Antibody Fv variants against a ribonuclease P protein component

The target was the ribonuclease P protein component from Chloroflexota, possibly a single domain of it: MLPPHFRLRQSEEISRVRQQGRRWQHPLLTLYVYTQPQEPVSVSRFAFAVGRHIGSAPRRNRTRRRVREIVRRHLGQLRPGFDCLFVARPATTTAEHAELERAVVQLLARGGVLVDEPAALGSEGSRL

The starting Fv, with its heavy (HC) and light (LC) chains each numbered sequentially, was: VH: QITLKESGPTLVKPTQTLTLTCTFSGFSRGYPVSEYSWIRQPPGKALEWLASIMYKHIEDYNPSLKSRLTVTKDTSKNQVVLTMTNMDPVDTATYYCARMEGKGFKYWGQGTLVTVSS VL: DIQMTQSPSSLSTSVGDRVTITCRASQDIDSNLAWYQQKPGKAPKLLIYDASTLQSGVASRFSGSGSGTDFTFTISSLQPEDVATYFCQQNFDLPYTFGQGTKLEIK

Structure prediction before any mutation:
């Protein structure tokens, strides 16, 4: 389950992300990324939209849970300060898990929300 | 300054396995996740994407060549390695390592010409 | 696979002329198209990404437009250093595919 403080819940905020966010496309998903305007920024927050044209309510709920779970597993690698909206495309309902994970990770990376795994200590100027 | 450099043999014989290494540098801890790709160009022909790796284990291959390709990433050495089996003279090409940043391949190695002949 | 078709395959024109190259995708790729310049013996250089966004450090005479299936690359005033091969590339879906290129020469 995605922890509450990572959830983007207010309809005005979700609408702002859709209207003003930068858009990143993939055959399975679209990602909107909106930079939080105030300092200090909070953790990045996520909403997941699955339209009725995608399928039945059980299928929409499953699709939403699959995408949310992938995001949850990457929480330790997220940059703070972004409000994000994932919008499912029809192909998502039948996508294999590996394919869906690739889509989520690729979109987050290209959108600047996800950071790379650290290089081994001492490889790229690490002083810790 | 981000740099990519390909290394490996420039001459292989038919049926041999080609191993190419891309060494990347100039990245610091916390740099955005990116996609490293191998792309080849036969003399006078179009570029052909071969394989990509994102993270340690998210690998994608050109379906036409998938049975011959393996891509791995060694983050401790800042390297991406391509292995291509059963080389043939038609595989003669310049092989590039490239890094996707956002929506384009912004960083390219210099390329290495691999010739496959008896 | 998404096929990328460029036109023309070659072009010879004069310094100062406006150059137009087109790229057509076999299916809708939204704005997920990049343009590259490649000089002989060199790696490709990214000029434009996301169909119309100029890469940092690239001269403003280069531009791109289009979405969906039809895309255009323009050099507003050709310079001698622009002699190269230009090609498009889609990064919407795998396998990533490239146009065959347009060889640009000066008369």

Every structure and every effect on binding described here was predicted by computation, not measured.

The first candidate carried HC I58V in CDR-H2 and scored far below its parent, the starting design. The isoleucine had rested against R102 and V105 on a target helix. Valine is one carbon shorter and may have covered this patch less well, but the candidate could not be placed reliably on the target, so its contacts were unknown. Isoleucine was kept.

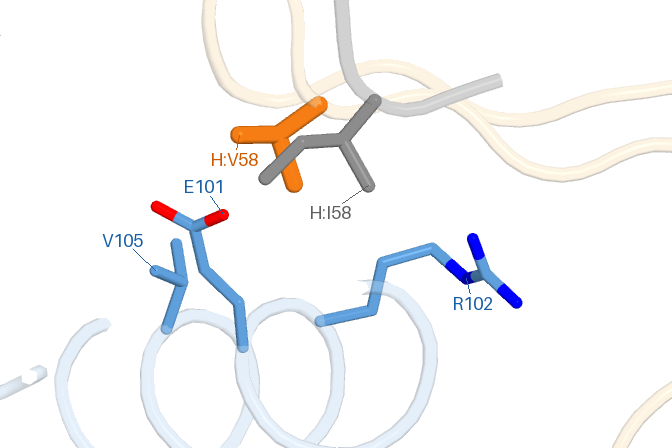
HC I58V near target E101, R102 and V105, with the old side chain in gray, the new one in orange and target residues in blue. These views use one predicted model apiece and draw its polar contacts as dashes; the discussion ignores those that don't recur across predictions.

With HC S28T in CDR-H1, computed binding went down. The serine had made no consistent contact with the target, and no dependable bound arrangement was found for the threonine candidate. The contacts therefore did not explain the cost of the added methyl group, and serine stayed.

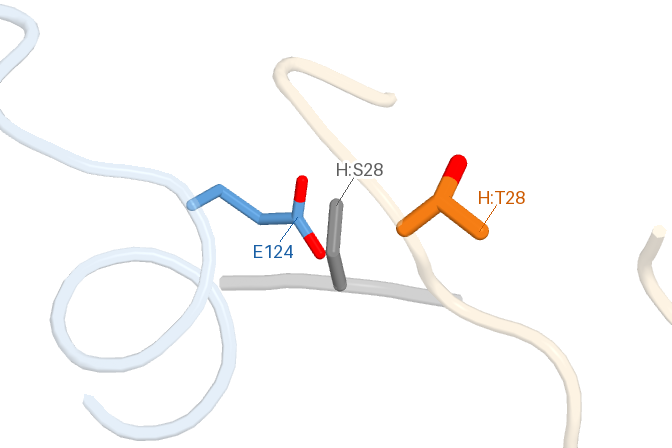
HC S28T, shown with target E124.

The replacement LC D30F, in CDR-L1, made the modelled interaction much stronger. Aspartate had lain against Q25 on a target strand, whereas phenylalanine kept that contact and also reached target loop residue R89. An aromatic ring offers a broad surface to glutamine and arginine side chains, which probably suited this site better than a small charged group. This candidate became the parent.

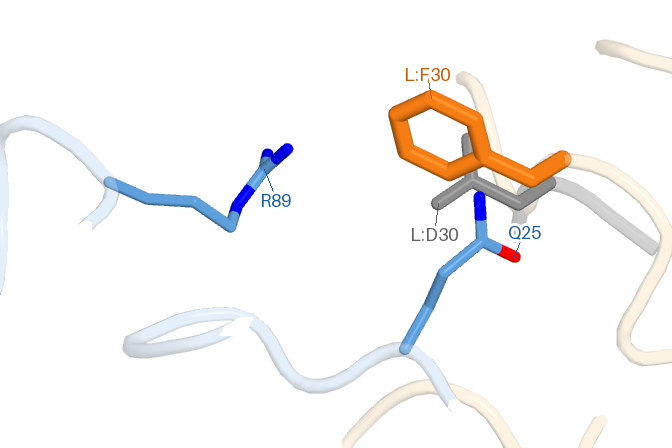
LC D30F beside target Q25 and R89.

LC F92Q, in CDR-L3, was expected to hurt binding severely. In the parent, the phenylalanine lay across target Q25, H26 and P27. Flexible, polar glutamine presumably could not reproduce the fit of a flat ring against histidine and proline, although the candidate's position on the target was too uncertain to confirm this. The replacement was dropped.

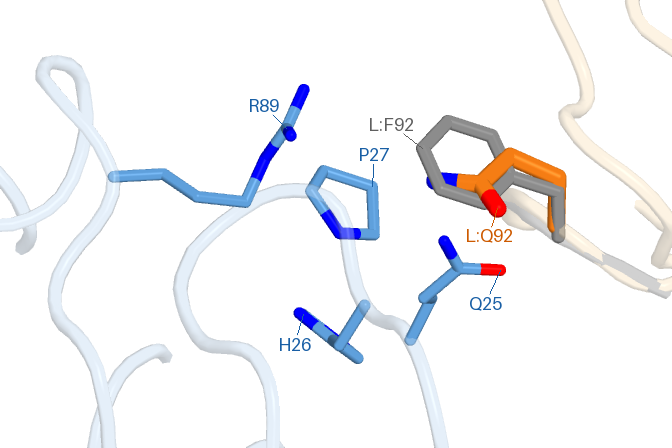
LC F92Q laid onto the parent's pose, with target Q25, H26, P27 and R89.

Computed binding went up with HC Y55L in CDR-H2. Tyrosine had contacted target H74, Q77, V105 and L114 and formed a hydrogen bond to Q77; leucine retained only V105. However, the Fv shifted, adding a backbone hydrogen bond between HC Y31 and target D116, contact between HC M54 and target V105, and a hydrogen bond from HC H57 to target E101. The smaller side chain may have let its neighbours settle more favorably. It was carried forward.

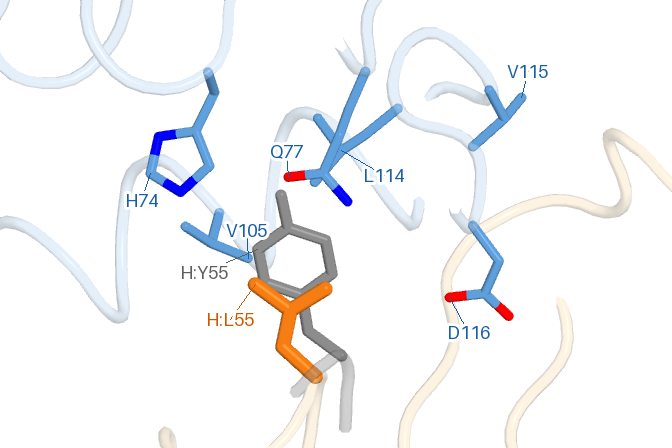
HC Y55L among target H74, Q77, V105, L114, V115 and D116.

A candidate bearing HC R29Y in CDR-H1 scored about level with the parent. Arginine had held no stable contact in that parent. After a shift of the Fv, tyrosine only grazed E117, P118 and A120 in the target's C-terminal stretch, apparently too lightly to matter. The parent was retained.

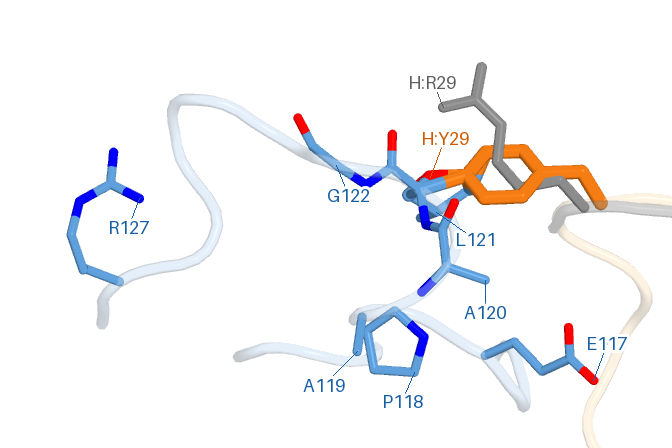
HC R29Y with target residues E117 through G122 and R127.

HC G102M, in CDR-H3, left the modelled interaction essentially unchanged. Glycine had just brushed target R110, while methionine settled against target W24. A nonpolar side chain is a reasonable partner for tryptophan, but any benefit may have been offset by the loss of glycine's backbone freedom. It was not adopted.

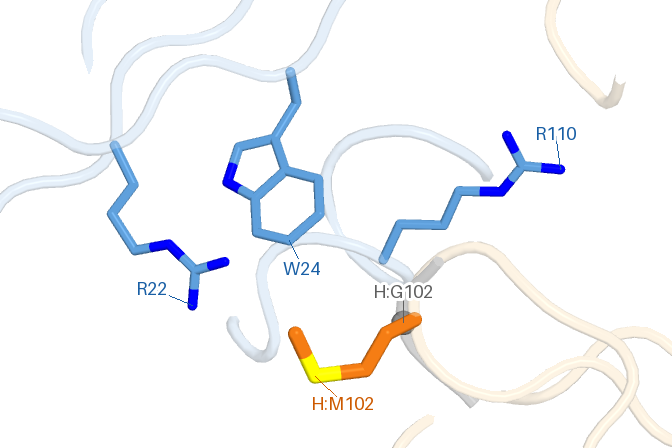
HC G102M near target R22, W24 and R110.

The CDR-H2 replacement HC D60Y was expected neither to help nor to hurt. Aspartate had formed a salt bridge with target R102. Tyrosine instead leaned on that arginine and made a hydrogen bond to target Q106. The two ways of engaging the helix appeared to be of similar worth, and aspartate remained.

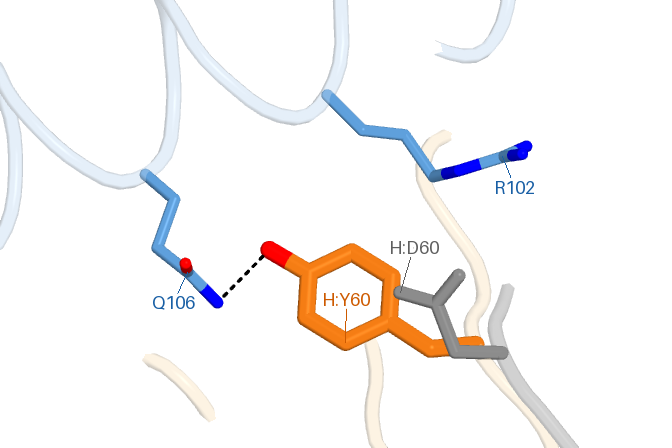
HC D60Y beside target R102 and Q106.

With HC M100D in CDR-H3, computed binding went down sharply. Methionine had lightly touched target R110, and aspartate found no lasting partner. The Fv moved, losing the salt bridge from HC E35 to target R110, the contact of HC M54 with target V105 and the hydrogen bond from HC H57 to target E101. New contacts from HC M54 to target A109, and from HC I58 and D60 to target Q106, did not compensate. A short, unpaired carboxylate may have disturbed the arrangement around R110. Methionine was kept.

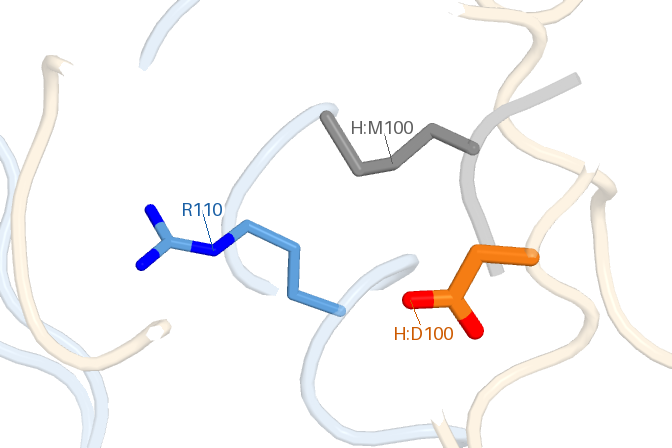
HC M100D, shown with target R110.

The candidate with HC E59D, in CDR-H2, scored much like the parent. Glutamate had only skimmed target R102, and the shorter aspartate made no persistent contact. Giving up this marginal contact while preserving the negative charge seemed to cost little. The parent stood.

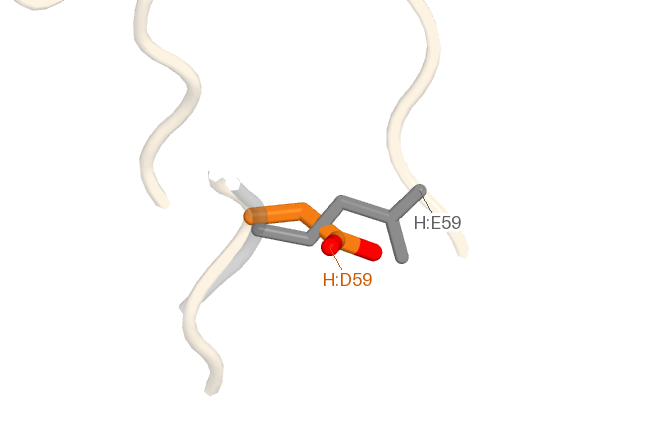
HC E59D, with no target residue close enough to be drawn.

Computed binding held steady with HC M100E in CDR-H3. Glutamate turned methionine's faint contact with target R110 into a salt bridge, while HC K103 ceased to rest on target W24. Its extra carbon probably let the carboxylate reach a partner that aspartate could not. The lost contact, or the cost of removing water from a charged group, may have cancelled the gain, and the replacement was not retained.

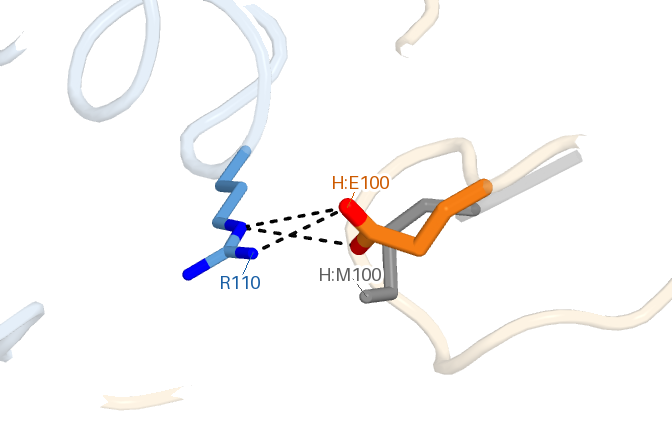
HC M100E, shown with target R110.

HC L55I, in CDR-H2, made the modelled interaction neither stronger nor weaker. Isoleucine kept leucine's contact with target V105 and added L114. As the Fv repositioned, HC P32 met target R79 and G112, and HC T75 met target D116. In exchange, the hydrogen bonds from HC Y31 to target D116 and from HC H57 to target E101 disappeared, as did the contact of HC V33 with target A109. These changes appeared to balance, and leucine stayed.

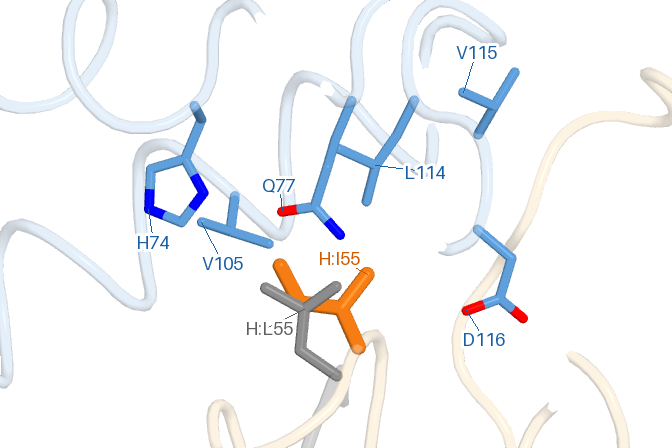
HC L55I among target H74, Q77, V105, L114, V115 and D116.

At the adjacent CDR-H2 position, HC M54Y scored above the parent. Tyrosine covered target V105 and Q106 as methionine had, and added a hydrogen bond to Q106. The Fv also shifted, bringing HC P32 against target R79 and G112 and HC L55 against target Q77, while losing the same HC Y31, V33 and H57 contacts as in the preceding candidate. Because a similar rearrangement had brought no benefit there, the ring and its hydrogen bond were a plausible source of the gain. This candidate became the parent.

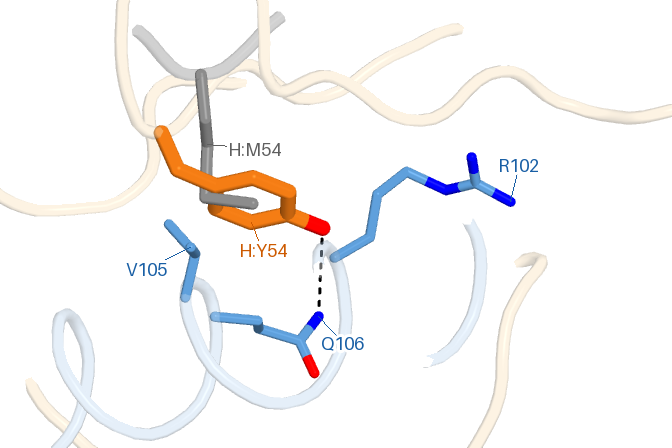
HC M54Y near target R102, V105 and Q106.

Introducing HC G102Y into CDR-H3 made no appreciable difference to computed binding. Glycine had made glancing contact with target W24 and R110. Tyrosine lay against target R22 and W24, with a hydrogen bond involving the backbone to W24. As with methionine here, more contact at this part of the target brought no net advantage, and glycine was retained.

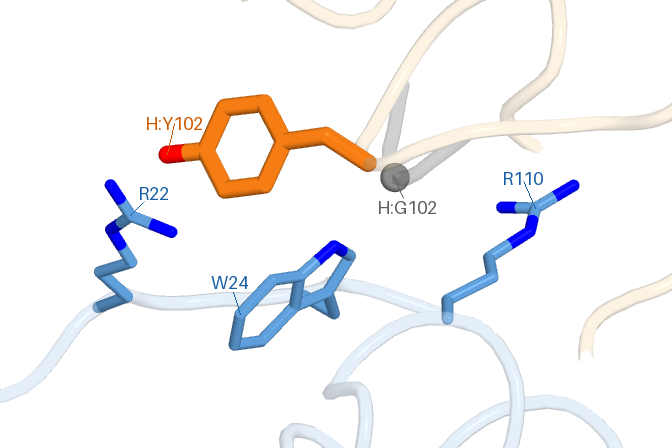
HC G102Y near target R22, W24 and R110.

The modelled interaction got weaker with HC E59K in CDR-H2. Lysine, like glutamate, scarcely reached target R102, but neighbouring HC D60 lost its close packing against that arginine. Since aspartate had been tolerated at HC position 59, the likely cause was a positive charge placed near the positive R102. The replacement was discarded.

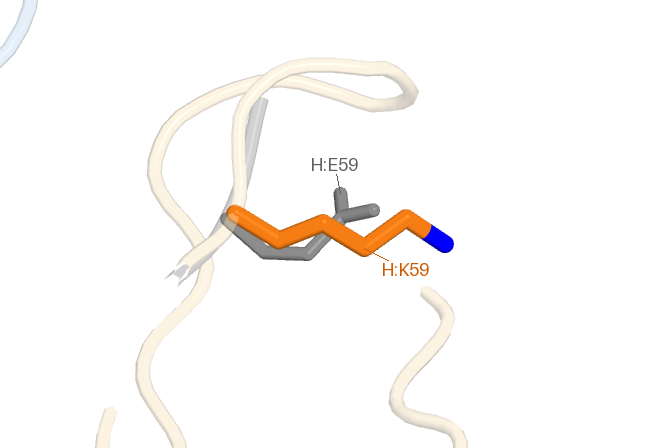
HC E59K, with no target residue near enough to be shown.

The best design overall combined LC D30F, HC Y55L and HC M54Y. It scored far above the starting design, and its interface was predicted with confidence. Its sequences were: VH: QITLKESGPTLVKPTQTLTLTCTFSGFSRGYPVSEYSWIRQPPGKALEWLASIYLKHIEDYNPSLKSRLTVTKDTSKNQVVLTMTNMDPVDTATYYCARMEGKGFKYWGQGTLVTVSS VL: DIQMTQSPSSLSTSVGDRVTITCRASQDIFSNLAWYQQKPGKAPKLLIYDASTLQSGVASRFSGSGSGTDFTFTISSLQPEDVATYFCQQNFDLPYTFGQGTKLEIK

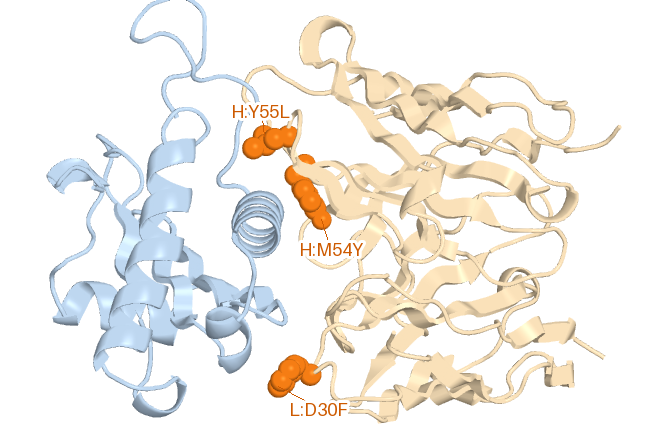
The whole final complex, with the target in pale blue, the Fv in pale orange and the side chains that differ from the start as orange spheres.

Overall, the predictions favored nonpolar cover for the target helix around R102, V105 and Q106, supplied by isoleucine at HC 58, a hydrogen-bonding tyrosine at HC 54, and leucine or isoleucine in preference to tyrosine at HC 55. They also favored aromatic rings at LC 30 and LC 92, over target Q25, H26, P27 and R89. Polar contacts completed the modelled interface. HC E35 and LC Y96 engaged target R110, the HC V33 backbone paired with that of target L114, and framework residues HC K73 and T75 held target D116, although none of these Fv positions was varied. Target R102 accepted either aspartate or tyrosine at HC 60.

The predictions disfavored shortening HC I58 to valine, exchanging the LC F92 ring for glutamine, placing lysine at HC 59 and, for unclear reasons, placing threonine at HC 28. Near target R110, HC 100 tolerated the longer methionine or glutamate but not aspartate. Larger side chains at HC 102, or tyrosine at HC 29, added contact without being expected to improve binding.